The starting design was a 76-residue minibinder with two helices, modelled against a bacterial YdhG-like domain-containing protein.

Target sequence: MGIWATAETHVASIVTDVLKSGSGGTMDPHAELDSFIDKFTPEVAALTRALLAKAIAQVPGATIPVYDNYNALAIGFGASDRVKDIIFSLAVMPRWVTLCFTWGTRLDDPGQLLGGSGSQVRHIRLHVPEAWDAPAVQDFVAQALTRADRPIDPTATGGLVIKSISAKQRPRRPA

Starting binder sequence: EKSREERERERERLRKERKEEKEEVEKEYKKKFKEAKENAKSKEEYKDKSENLLKELEFQKTLNSLAWELLDEEAQ

Backbone model:
């Protein structure tokens, strides 16, 4: 581990140091998200960006809370930055991206395509950007958006919010 | 391709890392709850902040469990 993890913001610029002493808006959240995505392999980073672009285009007005957590980078889509309002997430892992439905047990899944055994979250692995456009995936997304307790207002400002960055993380690239 | 012995060592390593991750997440959220209590201006504000933090923690645990299931399957 070089000085990168501890000194990056210190070395970056004096202006950003001053802004970082304030609220969570001291750094451009798009630049932060890009830096999180870049920790993954070029292949996974490209897949993530392609899926993210498709989700953003499909859900105007979404608030996009981002959690750079221990095992995965989670990019949520919801009516607010509160977890109860997150409708679905892209969970980025070292070898793949998983589309997670926060309230996945509410979805009709007669083909049993969704994974998960918990009381709430269901998921499906996406291997290529075009998987987002597959009829089954689009049906799950439409159901999730329609059945949300708090629907996303397409005229809302929305936007990225960096919610947390875990102090310790697994490597984002395979060994 | 990996030998059985190598896969068993990898699974044990992952279980140890999962325990460490659980401890780190608990430590992180204990700090967040403490800060919310110290910074809240009322009982109502603290209740709202703490309810949101509980849901964040549960969400993170769910995503982390998914990640560990897939990593454990890979180590099989």
């Amino acid at each position: 581990m070089g000085i990168w993890a501890t000194a990056e913001t210190h070395v970056a610029s004096i202006v950003t140091d001053v802004l970082k002493s304030g609220s969570g808006g001291t750094m451009d959240p798009h630049a932060e998200l890009d830096s999180f995505i870049d920790k993954f392999t070029p292949e996974v980073a490209a897949l993530t960006r392609a899926l993210l672009a498709k989700a953003i285009a499909q859900v105007p007005g979404a608030t996009i809370p981002v959690y750079d957590n221990y095992n995965a980078l989670a990019i949520g889509f919801g009516a607010s930055d509160r977890v109860k309002d997150i409708i679905f997430s892209l969970a980025v892992m070292p070898r793949w991206v998983t589309l997670c439905f926060t309230w996945g047990t509410r979805l009709d899944d007669p083909g049993q395509l969704l994974g998960g055994s918990g009381s709430q979250v269901r998921h499906i692995r996406l291997h290529v950007p075009e998987a987002w456009d597959a009829p089954a995936v689009q049906d799950f997304v439409a159901q999730a958006l329609t059945r949300a307790d708090r629907p996303i207002d397409p005229t809302a400002t929305g936007g990225l919010v960096i919610k947390s960055i875990s102090a310790k993380q697994r490597p984002r690239r395979p060994a | 391709e990996k030998s059985r012995e190598e896969r068993e060592r990898e699974r044990e390593r992952l279980r140890k890392e999962r325990k460490e991750e659980k401890e780190e997440v608990e430590k992180e959220y204990k700090k967040k709850f403490k800060e919310a209590k110290e910074n809240a201006k009322s009982k109502e504000e603290y209740k709202d902040k703490s309810e949101n933090l509980l849901k964040e923690l549960e969400f993170q645990k769910t995503l982390n469990s998914l990640a560990w299931e897939l990593l454990d399957e890979e180590a099989q």

Helix 2 made most of the contacts. Its D48, N52 and K55 met the target's R82–K84 stretch, and its L63 and L66 lay on target strand residues M93, T98, C100 and H123. Further along, binder L70 and E74 reached target R95 and W96. From helix 1, E17 and E20 formed salt bridges with target R170 and K168.

Nothing was tested at the bench: the structures and all effects on binding are model predictions. Each mutant was compared with the reference, the best design up to that point.

## K49E

Binder K49, on helix 2, had no steady contact with the target. The glutamate mutant outperformed the starting design in silico by a wide margin and became the reference.

E49 formed a salt bridge with target loop residue R82. Binder E21 also gained a hydrogen bond to target Y70 and a salt bridge with R170, while binder E20 lost its bridge to K168. Replacing a positive charge near the target's R82 and K84 probably relieved repulsion, besides adding an ion pair.

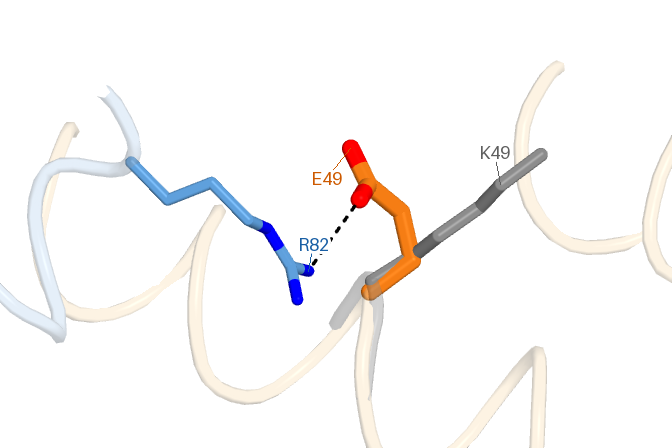
K49E beside target R82, with the old binder laid onto the new pose, the old side chain gray, the new one orange and target residues blue. In every panel, a dashed line is a polar contact in that particular model; the text follows the consensus of the predictions, so the two can differ.

## K55M and L70Y

On helix 2, K55 had rested against target V83, K84, T102 and W103, and L70 against P94, R95 and W96. Together the mutations outperformed the reference in silico, and both were carried forward.

M55 kept K84, T102 and W103, exchanging V83 for Q120, while binder Y70 had the same partners as the leucine. Removing a charge beside target K84 may have helped, as may a broad ring against the P94–W96 stretch, but the pair left their contributions unresolved.

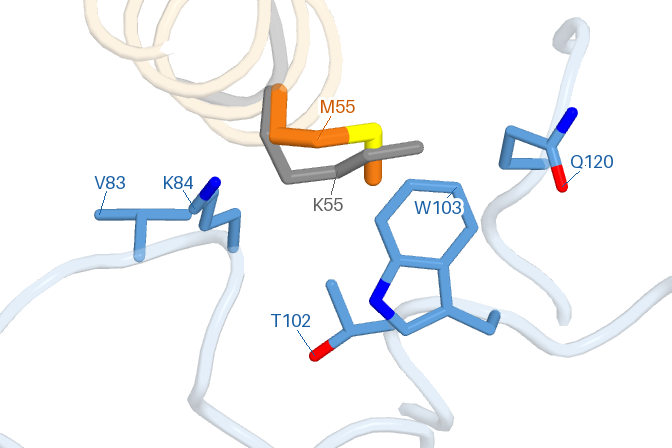
K55M among target V83, K84, T102, W103 and Q120.

## W68M

Binder W68 had leaned on target loop residue R170. With methionine there, the mutant was level with the reference in silico and was not kept.

M68 only grazed R170, so the tryptophan's contact appeared dispensable.

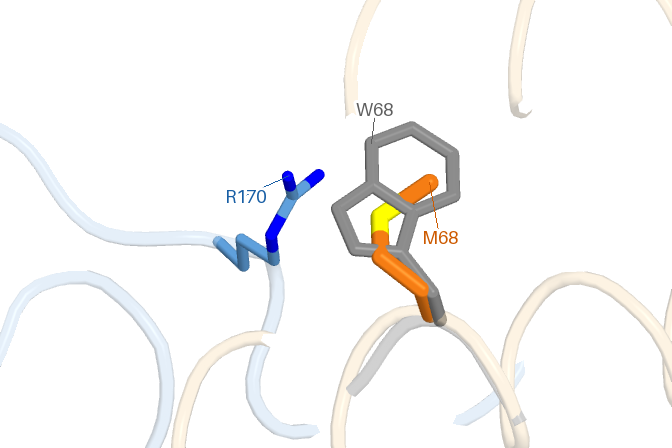
W68M next to target R170.

## Q60F

Binder Q60, midway along helix 2, had made only glancing contact with target N69. The computed outcome was essentially unchanged, and the reference stood.

F60 settled against target Y67, and binder F59 picked up V83. The contacts did not explain why this added packing brought no advantage.

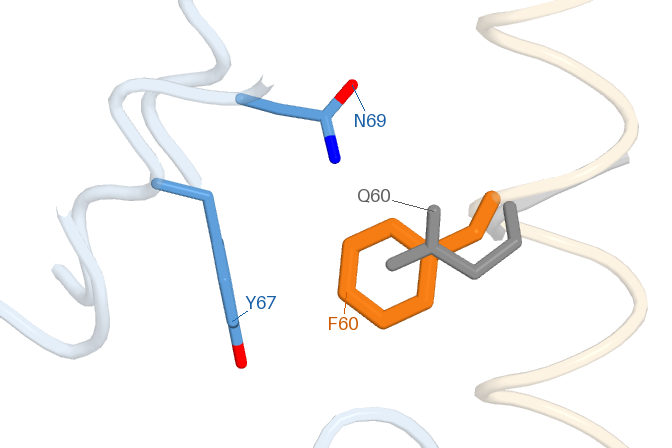
Q60F with target Y67 and N69, the old binder laid onto the new pose.

## E74V

Near the end of helix 2, E74 had formed a salt bridge with target R95. Valine made no appreciable difference in silico, so glutamate stayed.

V74 hardly reached R95. An ion pair at the edge of an interface competes with water, which may be why losing this one cost so little.

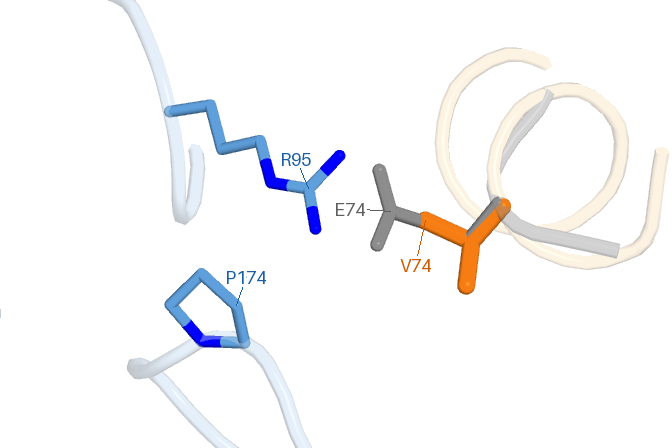
E74V near target R95 and P174.

## E51K and E58Q

Binder E51 had paired with target K84, and binder E58 had hydrogen-bonded to the target's S119–V121 backbone and to S119 itself. The double mutant matched the reference in silico and was set aside.

K51 found a new salt bridge with target D149 and lay against K84 and W103. Q58 kept only the bond to S119. Either a gain offset a loss, or neither change mattered much.

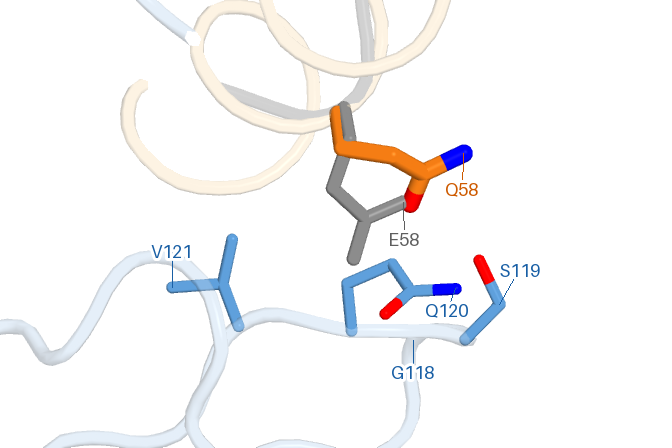
E58Q at the target loop of G118, S119, Q120 and V121.

## D48H

Binder D48 had made salt bridges with target R82 and K84, plus a backbone hydrogen bond to R82. The histidine mutant neither outperformed nor underperformed in silico, leaving the reference in place.

H48 barely met either residue, and binder E51 lost its bridge to K84. The neighbouring E49 may have supplied enough negative charge for this patch.

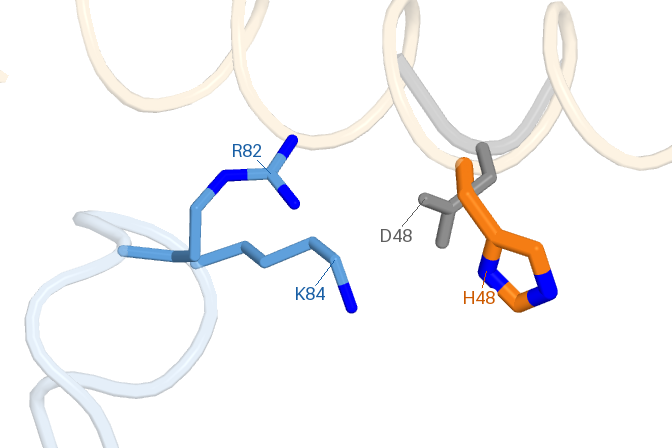
D48H facing target R82 and K84.

## M55K and Y70P

Binder M55 had touched target K84, T102, W103 and Q120, and binder Y70 had covered P94, R95 and W96. This pair underperformed the reference in silico and was dropped.

K55 contacted V83, K84 and W103, while P70 retained only W96. The binder's E74 lost its bridge to R95, and its E21 and L71 lost their contacts with R170. Proline lacks the backbone NH that a helix needs and may have distorted the end of helix 2. The lysine restored beside target K84 could also have contributed.

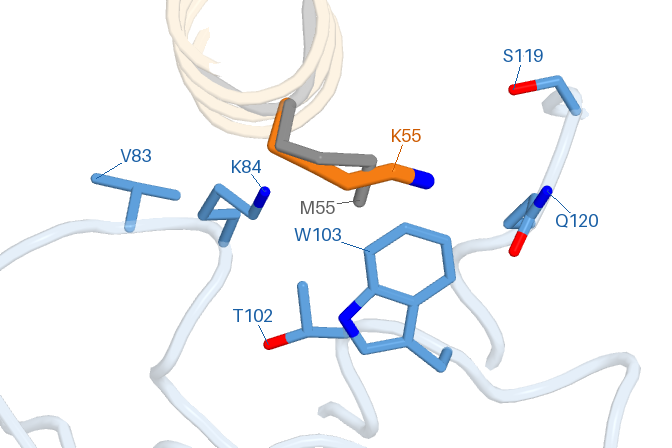
M55K with target V83, K84, T102, W103, S119 and Q120.

## E49A

Binder E49 had held a salt bridge with target R82. In silico, the alanine mutant was on a par with the reference, which kept its glutamate.

A49 scarcely touched R82. Since alanine served about as well, the large gain from K49E probably came more from removing lysine than from forming the bridge.

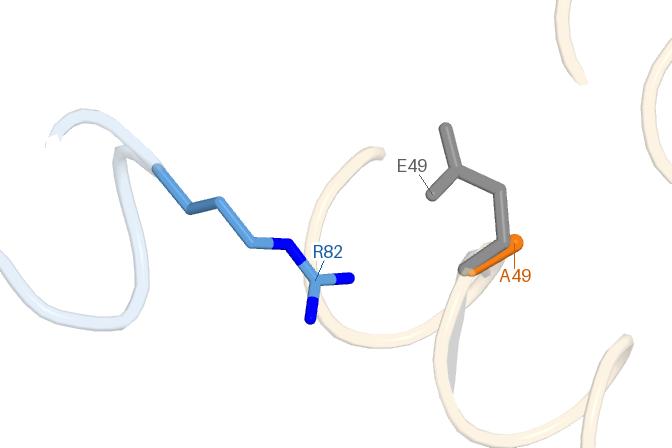
E49A beside target R82.

## F59N and E74K

Binder F59 had packed against target strand residue A74, and binder E74 had paired with R95. The two mutations left the computed standing about the same and were not adopted.

N59 brushed target V83, T102 and V121, K74 just reached A175, and binder L71 lost R170. Neither the ring nor the acid seemed essential.

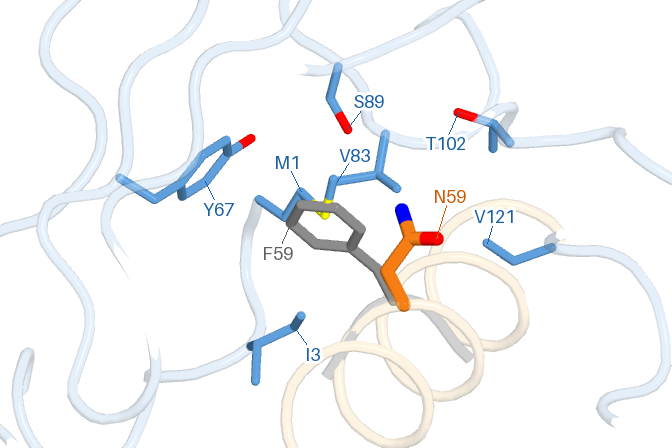
F59N with target M1, I3, Y67, V83, S89, T102 and V121.

## M55Q

Binder M55 had sat among target K84, T102, W103 and Q120. Glutamine performed comparably in silico, and methionine was retained.

Q55 lay against V83, K84 and W103, as lysine had, but without the charge. This suggested that a neutral side chain was sufficient here, whether polar or hydrophobic.

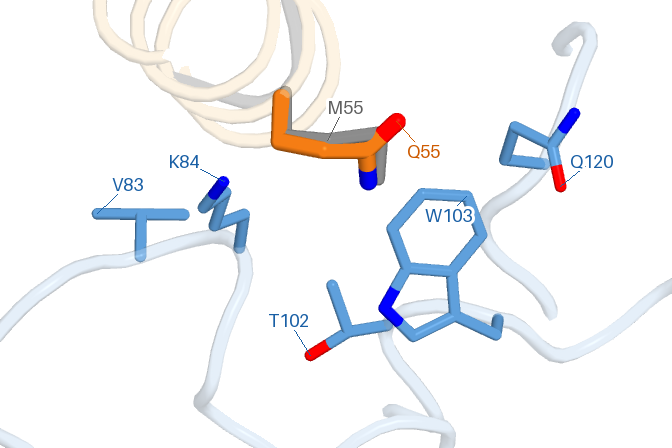
M55Q among target V83, K84, T102, W103 and Q120.

## L66I

Binder L66 had rested on target strand residues M93, T98 and H123. The mutant tied with the reference in silico and went no further.

I66 kept the same partners, and binder Y70 gained M93. The surface apparently accepted either branching pattern in a hydrophobic residue of this size.

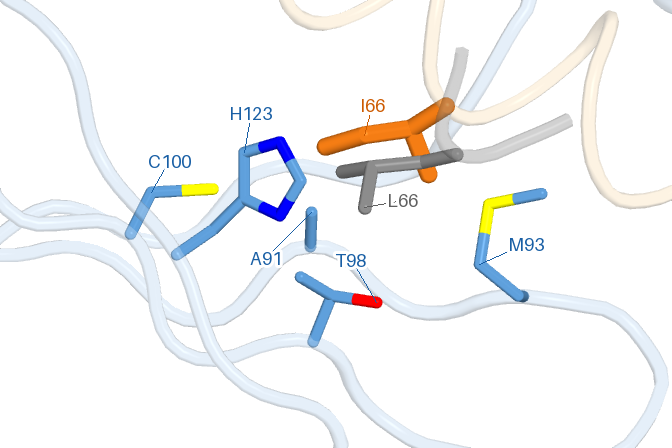
L66I over target A91, M93, T98, C100 and H123.

## E58D and A67M

Binder E58 had hydrogen-bonded to the target's S119–V121 loop, while binder A67 had touched only N71. The combination outperformed the reference in silico and replaced it.

The shorter D58 preserved the hydrogen bonds to the loop. M67 reached beyond N71 to target M93, P94 and R170, and binder E21 gained a hydrogen bond to N71. Methionine plausibly filled space that alanine had left open, and aspartate may have held the loop with less flexibility. Neither was tried alone.

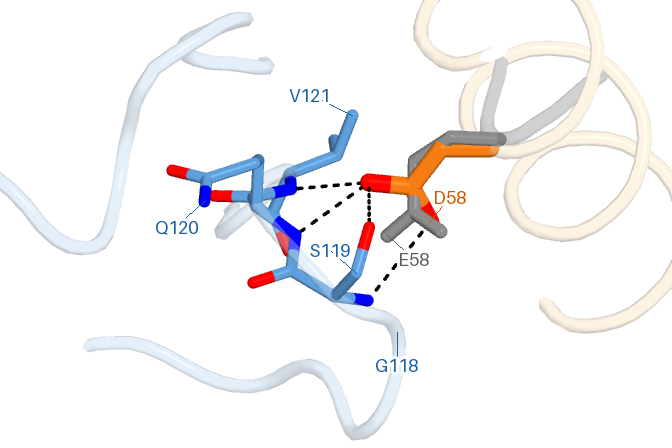
E58D at target G118, S119, Q120 and V121.

## K27A and Y46F

Neither K27 on helix 1 nor Y46 on helix 2 had a steady target contact. No meaningful change appeared in silico, and the reference was retained.

A27 and F46 also made no steady contact, consistent with positions outside the interface.

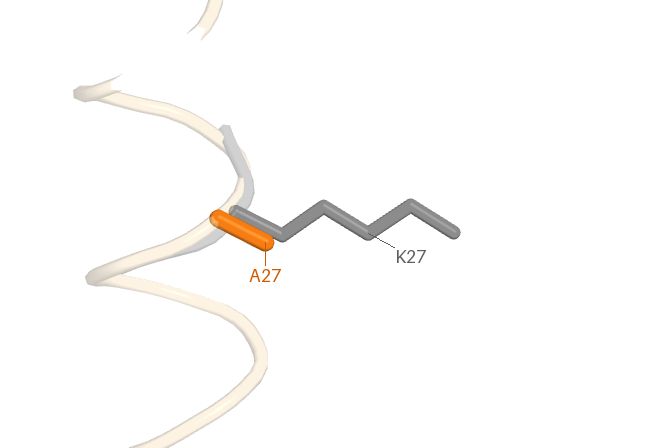
K27A, with no target residue close enough to be drawn.

## F59L

Binder F59 had been in contact with target A74. The leucine mutant came out even with the reference in silico and was not taken up.

L59 packed against target V121 instead, while binder E21 lost its bond to target Y70 and binder L63 lost N69. As with asparagine, the position seemed not to require an aromatic ring.

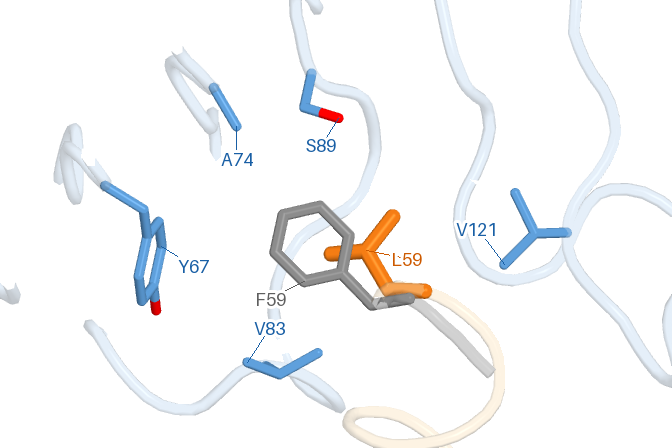
F59L with target Y67, A74, V83, S89 and V121.

## The final design and the target's preferences

The best design carried K49E, K55M, E58D, A67M and L70Y. It far outperformed the start in silico, with a confidently predicted interface.

Final binder sequence: EKSREERERERERLRKERKEEKEEVEKEYKKKFKEAKENAKSKEEYKDESENLLMELDFQKTLNSLMWEYLDEEAQ

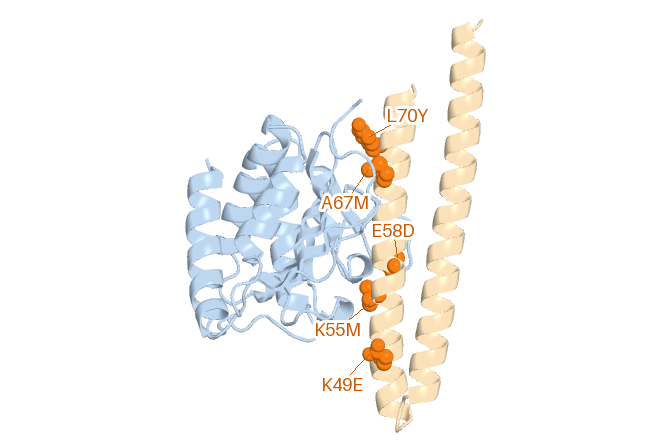
The whole final complex, with the target pale blue, the binder pale orange and side chains that differ from the start as orange spheres.

The predictions favored an unbroken helix 2 with acidic or neutral residues facing the target's R82 and K84. Binder positions 48, 49 and 51 supplied salt bridges there, though each acid could be replaced. Position 55 suited methionine or glutamine against target W103.

At binder position 58, the favored designs had an acid bonding to the S119–V121 backbone, although glutamine was tolerated alongside E51K. Beyond it, the models favored hydrophobic coverage: leucine or isoleucine at 66 on target M93, T98 and H123, methionine at 67 reaching M93 and P94, and tyrosine at 70 along P94–W96. The support for D58, M67 and Y70 came only from paired mutations. Helix 1 added bridges from E17 and E21 to target R170, while binder positions 59, 60, 68 and 74 tolerated the substitutions tried.

The clearest thing to avoid, by these predictions, was lysine at binder position 49, followed by the combination of lysine at 55 with proline at 70.